# Tuning a nanobody against a cupin domain protein

The starting design was a 120-residue nanobody (VHH), modelled with all three CDRs against a cupin domain-containing protein from Betaproteobacteria.

Target sequence: MKRWFLALALAMLGFALYAQQPGFTRKMVQDQDVSGSNRHAVQVVAEFVPGGAAGKHTHPGEELGYVLEGTLQLEIAGQPPRTLNAGEAFFVPAGAVHDGRNTGSGPAKVLATYVVEKGKPVASPAN

Starting nanobody: QVQLQESGGGLVQPGGSLRLSCAASGSVSYLEPAGWYRQDPGKGRELVALINLFGSTNYAGSVKGRFTISRDNAKNTVYLEMSSLKPEDTAVYYCNALVGIRGRPQGEFWGQGTQVTVSS

Computed backbone of the complex, before any changes:
Amino acid sequence: MKRWFLALALAMLGFALYAQQPGFTRKMVQDQDVSGSNRHAVQVVAEFVPGGAAGKHTHPGEELGYVLEGTLQLEIAGQPPRTLNAGEAFFVPAGAVHDGRNTGSGPAKVLATYVVEKGKPVASPAN
Amino acid sequence: QVQLQESGGGLVQPGGSLRLSCAASGSVSYLEPAGWYRQDPGKGRELVALINLFGSTNYAGSVKGRFTISRDNAKNTVYLEMSSLKPEDTAVYYCNALVGIRGRPQGEFWGQGTQVTVSS
């Protein structure tokens, strides 16, 4: 029935409202329980337009990142800033305040895996 | 088999409160994002509220300050606390989510709806 296309259009509109952060979005890849713990591994592709940034935030657990495309400037509190290109990985310790920004001229994409406590938001704003 | 099941609708007087719940069943492992839509007869569904796994919420302007969306990820359940209800809030309320099964995204699902009627 052609009305299925209208339902998909409404879903796309709802998704657009959800992704109102200009220049930065997260797309789910998977969410898996970590055996023997109260934690789960949440994996996303984070997408940054040129100049886009995630903003300073924390996670209730560790983040393992891998740059898939473009350039990311990573700032972790207490560490020197790093510039990362495609093929490079990074690690954010649990609770560390950090920010990622696309300092390149094209899109940046990061495969991020958060190994975090279930029942909490995966990210929390910080200053 | 995935189902989103709404509950908590009913008849309430203006100024009253209701709490809607949306429980996911079957092999659901996550909802991301999840939210509530509502529909008047003869109109399209409109967004009421959204919530994501990363601590963000979004509200329609007409309900901001009166409605609160929340989630319990251990139960794969989404809530809508509605207060200061008005006759114009009368609608069928639908739960909507992008559903994951066995940790992987499966697509968009809708509940069957719960009626909210605000009438003096």

Numbering runs sequentially along each chain, with no antibody scheme. All structures here were computed, and every effect on binding is a judgement from a prediction model's rating of the interface, not a measurement.

In CDR1, Y30 lay against target M28 and D31, and E32 also met M28. In CDR2, L53 and F54 rested on the target's strands and the loop around its V122. In CDR3, R102 and G103 made backbone hydrogen bonds to target Q32 and D31. A target helix lay alongside, its Y18 touching binder P33, L50 and N52, and its A11 touching binder E108.

Each variant was built on the template, meaning the best design up to that point, and compared with it.

## The CDR2 tip

F54Y was predicted to be very harmful. The phenylalanine had nestled among target R26, V44, Y114, V122 and A123, whereas the tyrosine variant could not be placed with confidence. This patch is largely nonpolar, so the added hydroxyl may have been buried without a hydrogen-bonding partner.

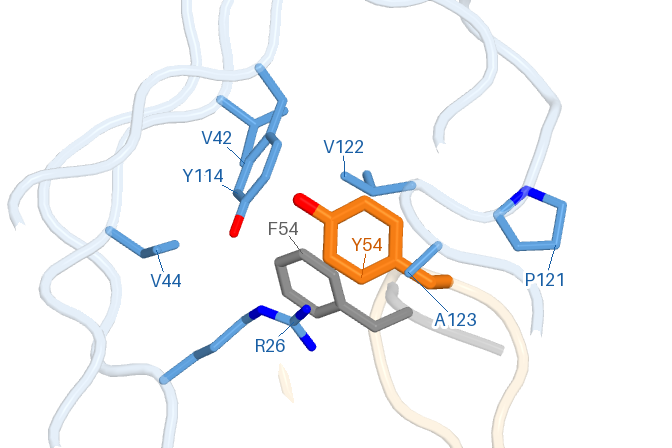
F54Y laid onto the template's pose near target R26, V44, Y114 and V122, with the old side chain gray, the new one orange and target residues blue. Here and below, any dashes link polar atoms that lie close in one sampled model; the description keeps to bonds found in a majority of the models.

L53M was superior by the score and became the template. Leucine had leaned on target M28, while methionine reached V42 and V122 and kept the backbone hydrogen bond to V122. Binder F54 also picked up M28. A longer, unbranched hydrophobic side chain probably fitted against the two valines more easily.

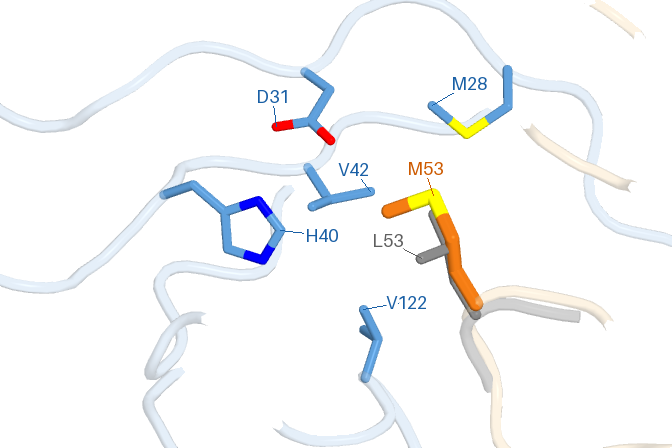
L53M with target M28, V42 and V122.

Next came F54W, which proved far inferior by the score. The phenylalanine's contacts with target R26, M28, Y114 and V122 gave way to a model with no reliable placement. The larger ring may have been hard to accommodate in this particular template, though no contacts were available to confirm that.

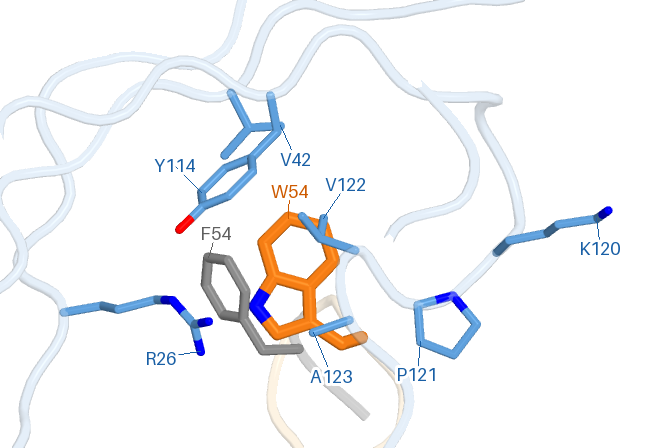
F54W laid onto the template's pose near target R26, Y114 and V122.

## The strand edge and the helix

In CDR3, R104Y was predicted to be helpful and was carried forward. Arginine had only grazed target V29, Q30 and Q32, but tyrosine settled against Q30. A flat ring can lie along a glutamine side chain and has less flexibility to lose than arginine, which may explain the gain.

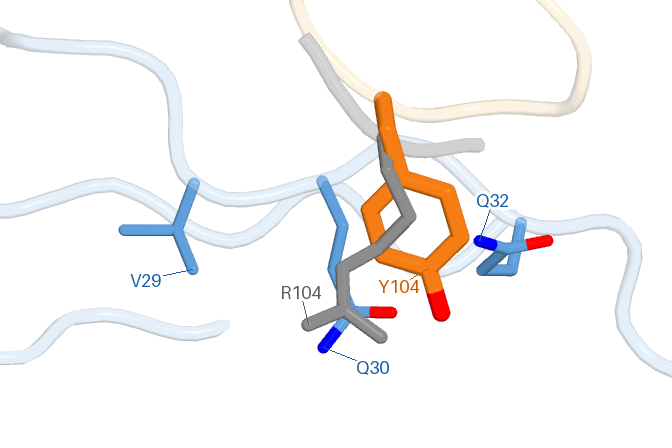
R104Y beside target V29, Q30 and Q32.

The prediction for A34L was strongly harmful. This CDR1 alanine had just brushed F15 on the target helix, and with leucine there was no trustworthy pose. What looked like an opening for more hydrophobic contact was probably too tight for a branched side chain.

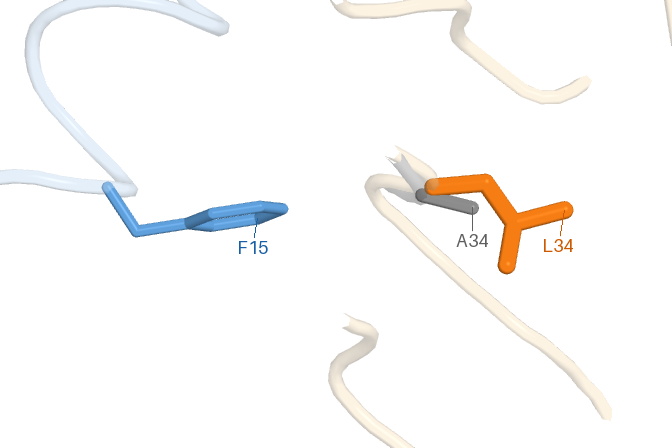
A34L laid onto the template's pose next to target F15.

## The patch around target V122

F54W was tried again, now on the template containing Y104, and was predicted to be harmless, about level with it. The pose shifted. Tryptophan kept target R26, Y114 and V122 but traded M28 and A123 for V42 and V44, while binder M53 took up M28. The ring could therefore fit, and its earlier result seems to have depended on the rest of the binder.

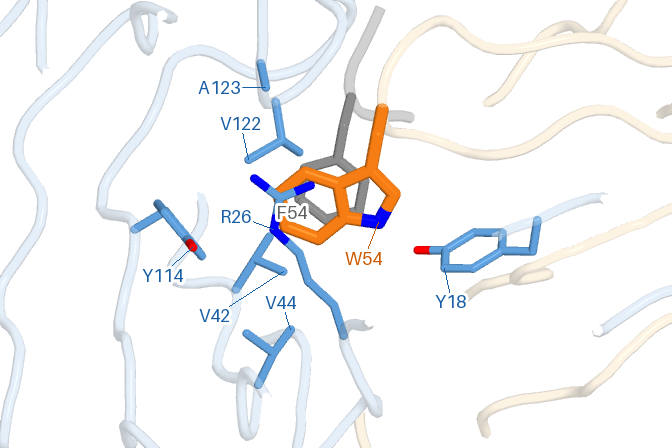
F54W among target R26, V42, V44, Y114 and V122.

F54W+L98G came out superior by the score, and both changes entered the template. The pose again shifted, with W54 making the same contacts as in the previous variant and M53 again gaining target M28. In CDR3, L98 had pressed against target F15, which glycine hardly reached.

Since F54W alone had been neutral, L98G appears to have made the difference, at least alongside tryptophan. Removing the leucine may have given the helix room to settle, just as adding one at binder position 34 may have crowded it. L98G was never tested alone.

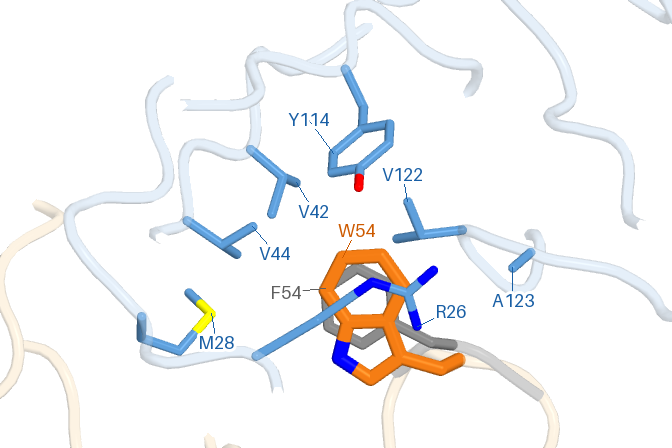
F54W, from the F54W+L98G variant, with target R26, V42, V44, Y114 and V122.

G55D was inferior by the score. Glycine had made only glancing contact with target P121 and A123. Aspartate sat against P121, but the pose moved and binder W54 lost target V42 and Y114. The new contact put a charge beside a nonpolar loop and apparently cost the neighbouring ring part of its seat.

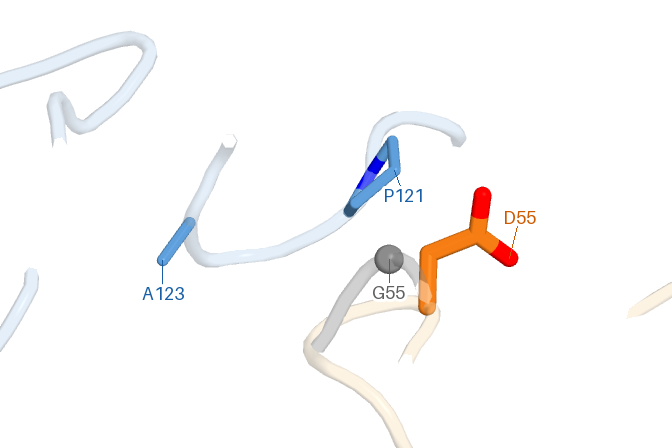
G55D beside target P121 and A123.

## The M28 to Q32 stretch and the supporting positions

Reversing an earlier change with Y104R was predicted to be harmful. The tyrosine's contact with target Q30 disappeared, leaving arginine just within reach of V29. The preference for the ring thus held in this template too.

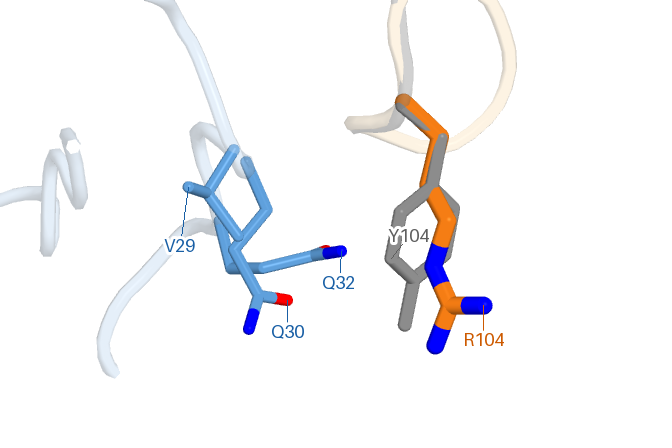
Y104R with target V29, Q30 and Q32.

I51W made no real difference by the score and was not kept. Neither side chain had a consistent contact with the target, so the extra bulk added nothing directly to the interface. The pose shifted and binder P105 came against target M28, without a net predicted gain.

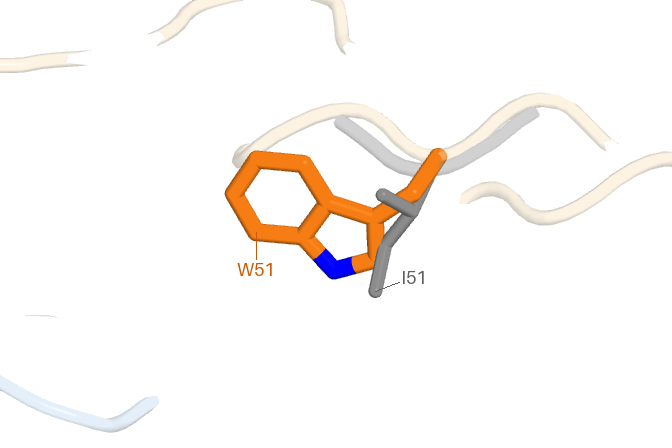
I51W, with the old binder laid onto the new pose and no target residue close enough to draw.

Back in CDR1, Y30Q was inferior to the template by the score. Tyrosine had covered both target M28 and D31, while glutamine merely skimmed D31. Binder P105 gained M28, but that apparently did not replace the broad surface a ring offers to a methionine.

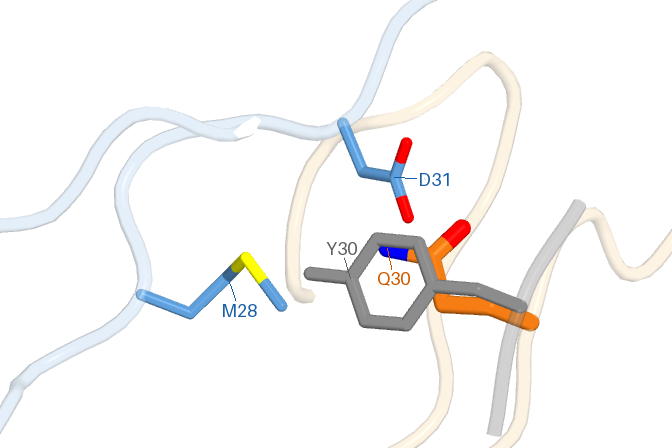
Y30Q next to target M28 and D31.

P33S+Y104R was predicted to be severely harmful. In the template, P33 rested on target F15 and Y104 on target Q30, and the double variant had no dependable pose. Y104R alone had done less damage, suggesting that P33S added to it. Serine offers neither proline's rigidity nor its nonpolar ring, although it was not tested separately.

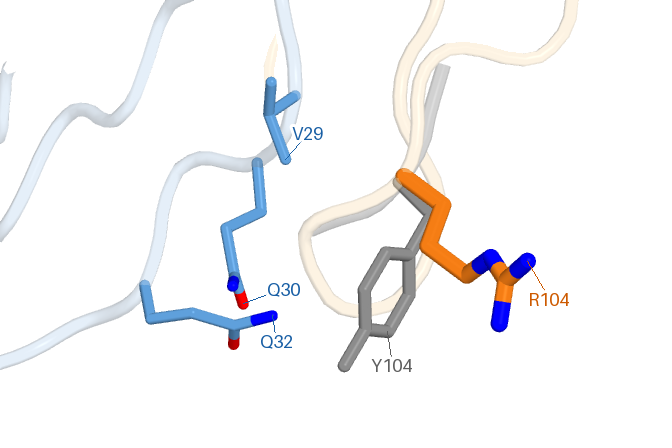
Y104R, from P33S+Y104R, laid onto the template's pose near target V29, Q30 and Q32.

With Y104Q, the design was far inferior by the score. The firm contact with target Q30 dwindled to light touches on V29, Q30 and Q32. That again points to the value of the ring, but the contacts do not explain why glutamine fared so much worse than arginine.

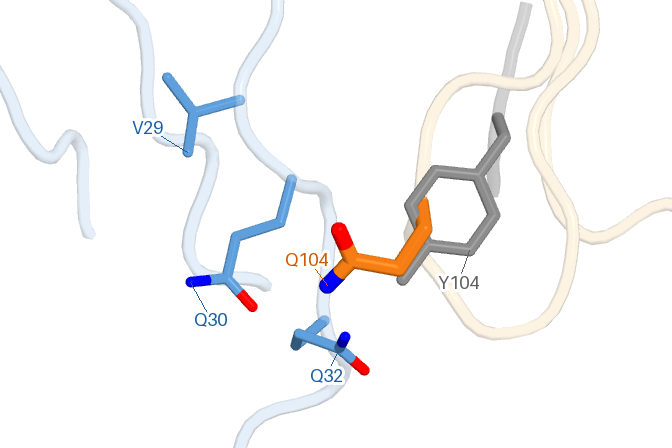
Y104Q facing target V29, Q30 and Q32.

The CDR2 pair I51T+N52S was predicted to be harmless but no improvement, so the template stayed. Position 51 remained without a steady target contact, and serine lost the asparagine's faint touch on target A19. The pose shifted, yet neither original side chain seemed to have been contributing much.

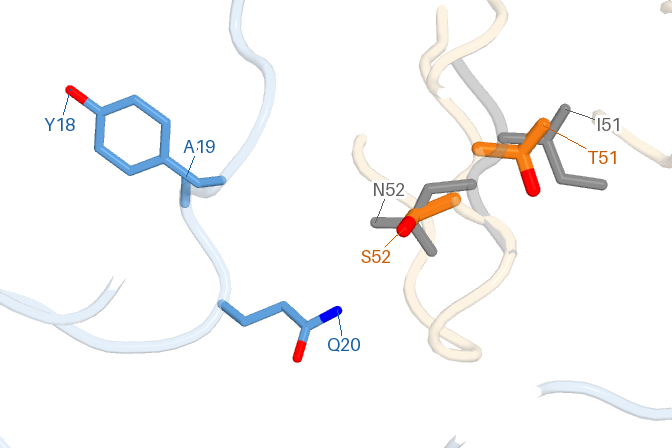
I51T+N52S near target Y18, A19 and Q20.

Y30N was harmful according to the prediction. Asparagine held neither of the tyrosine's contacts with target M28 and D31, and binder E32 lost M28 as well. Like glutamine, this smaller polar side chain seemed unable to cover that part of the strand.

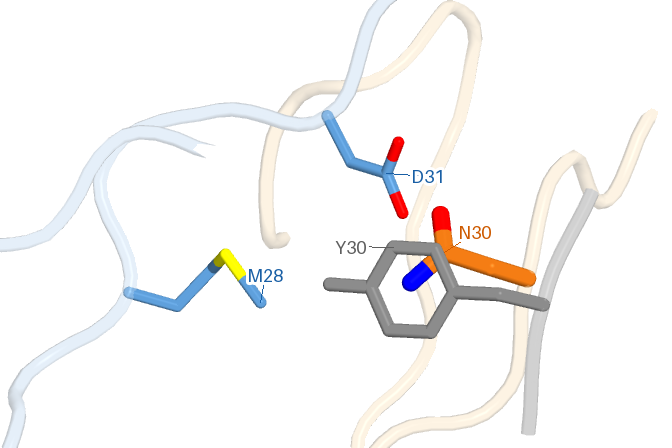
Y30N with target M28 and D31.

By the score, Y30L+G107H was greatly inferior. Y30 had supplied its M28 and D31 contacts, G107 had no lasting contact with the target, and the variant yielded no confident pose. Losing the ring fits the other results at position 30, but replacing a glycine could also have disturbed CDR3, so the blame cannot be divided.

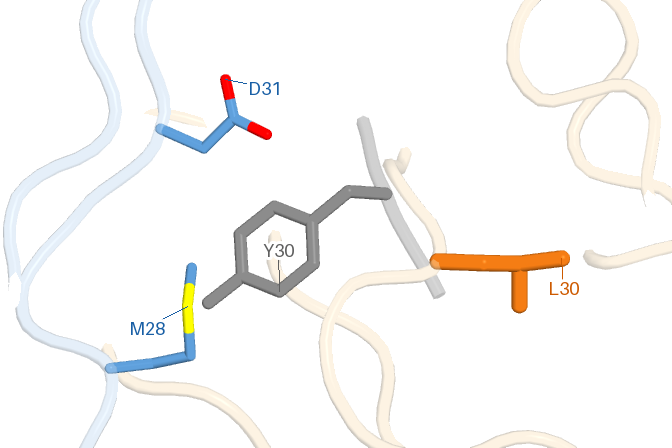
Y30L, from Y30L+G107H, laid onto the template's pose by target M28 and D31.

E108D was predicted to be essentially neutral and was not adopted. Glutamate had lain against target F15, whereas the shorter aspartate made no steady contact and the pose shifted. That contact on the helix appears to have been dispensable.

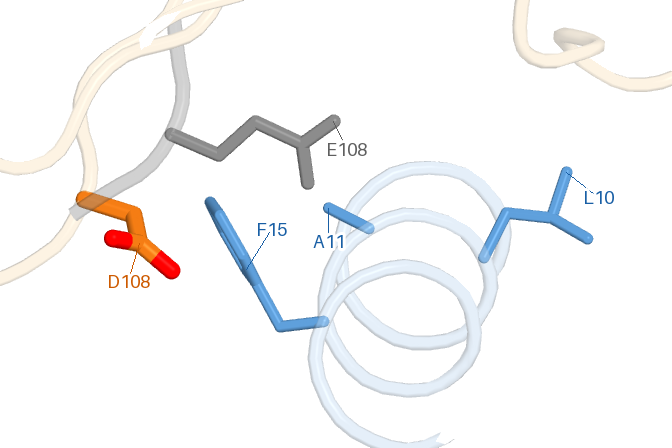
E108D near target L10, A11 and F15.

## What this target wants from a binder

The best design overall carried L53M+F54W+L98G+R104Y. It was far superior to the start by the score, and its interface was predicted with confidence.

Final nanobody: QVQLQESGGGLVQPGGSLRLSCAASGSVSYLEPAGWYRQDPGKGRELVALINMWGSTNYAGSVKGRFTISRDNAKNTVYLEMSSLKPEDTAVYYCNAGVGIRGYPQGEFWGQGTQVTVSS

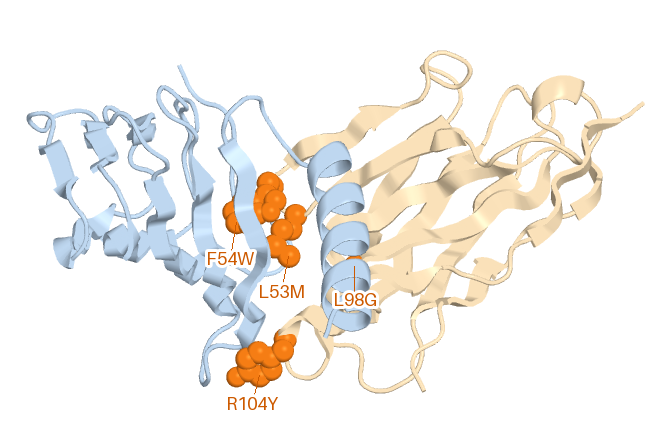
The whole final complex, with the target pale blue, the binder pale orange and side chains that differ from the start shown as orange spheres.

The predictions favor a hydrophobic CDR2 tip. Binder M53 spanned target M28, V42 and V122 and made a backbone hydrogen bond to V122, while W54 sat among target R26, V42, V44, Y114 and V122. Tryptophan's advantage depended on context, appearing only together with G98.

Along the target strand, they favor tyrosines at binder positions 30 and 104, the first over M28 and D31 and the second on Q30. Between them, binder R102 and G103 kept their backbone hydrogen bonds to target Q32 and D31, though neither was varied. Near target F15, they favor leaving room, with alanine at binder position 34 and glycine at 98, and probably keeping P33. Binder positions 51, 52 and 108 tolerated the changes tried but offered no gain.

The predictions argue against a hydroxyl on the ring at binder position 54, an aspartate at 55, added bulk at 34, and trading the tyrosine at 30 or 104 for a nonaromatic polar side chain.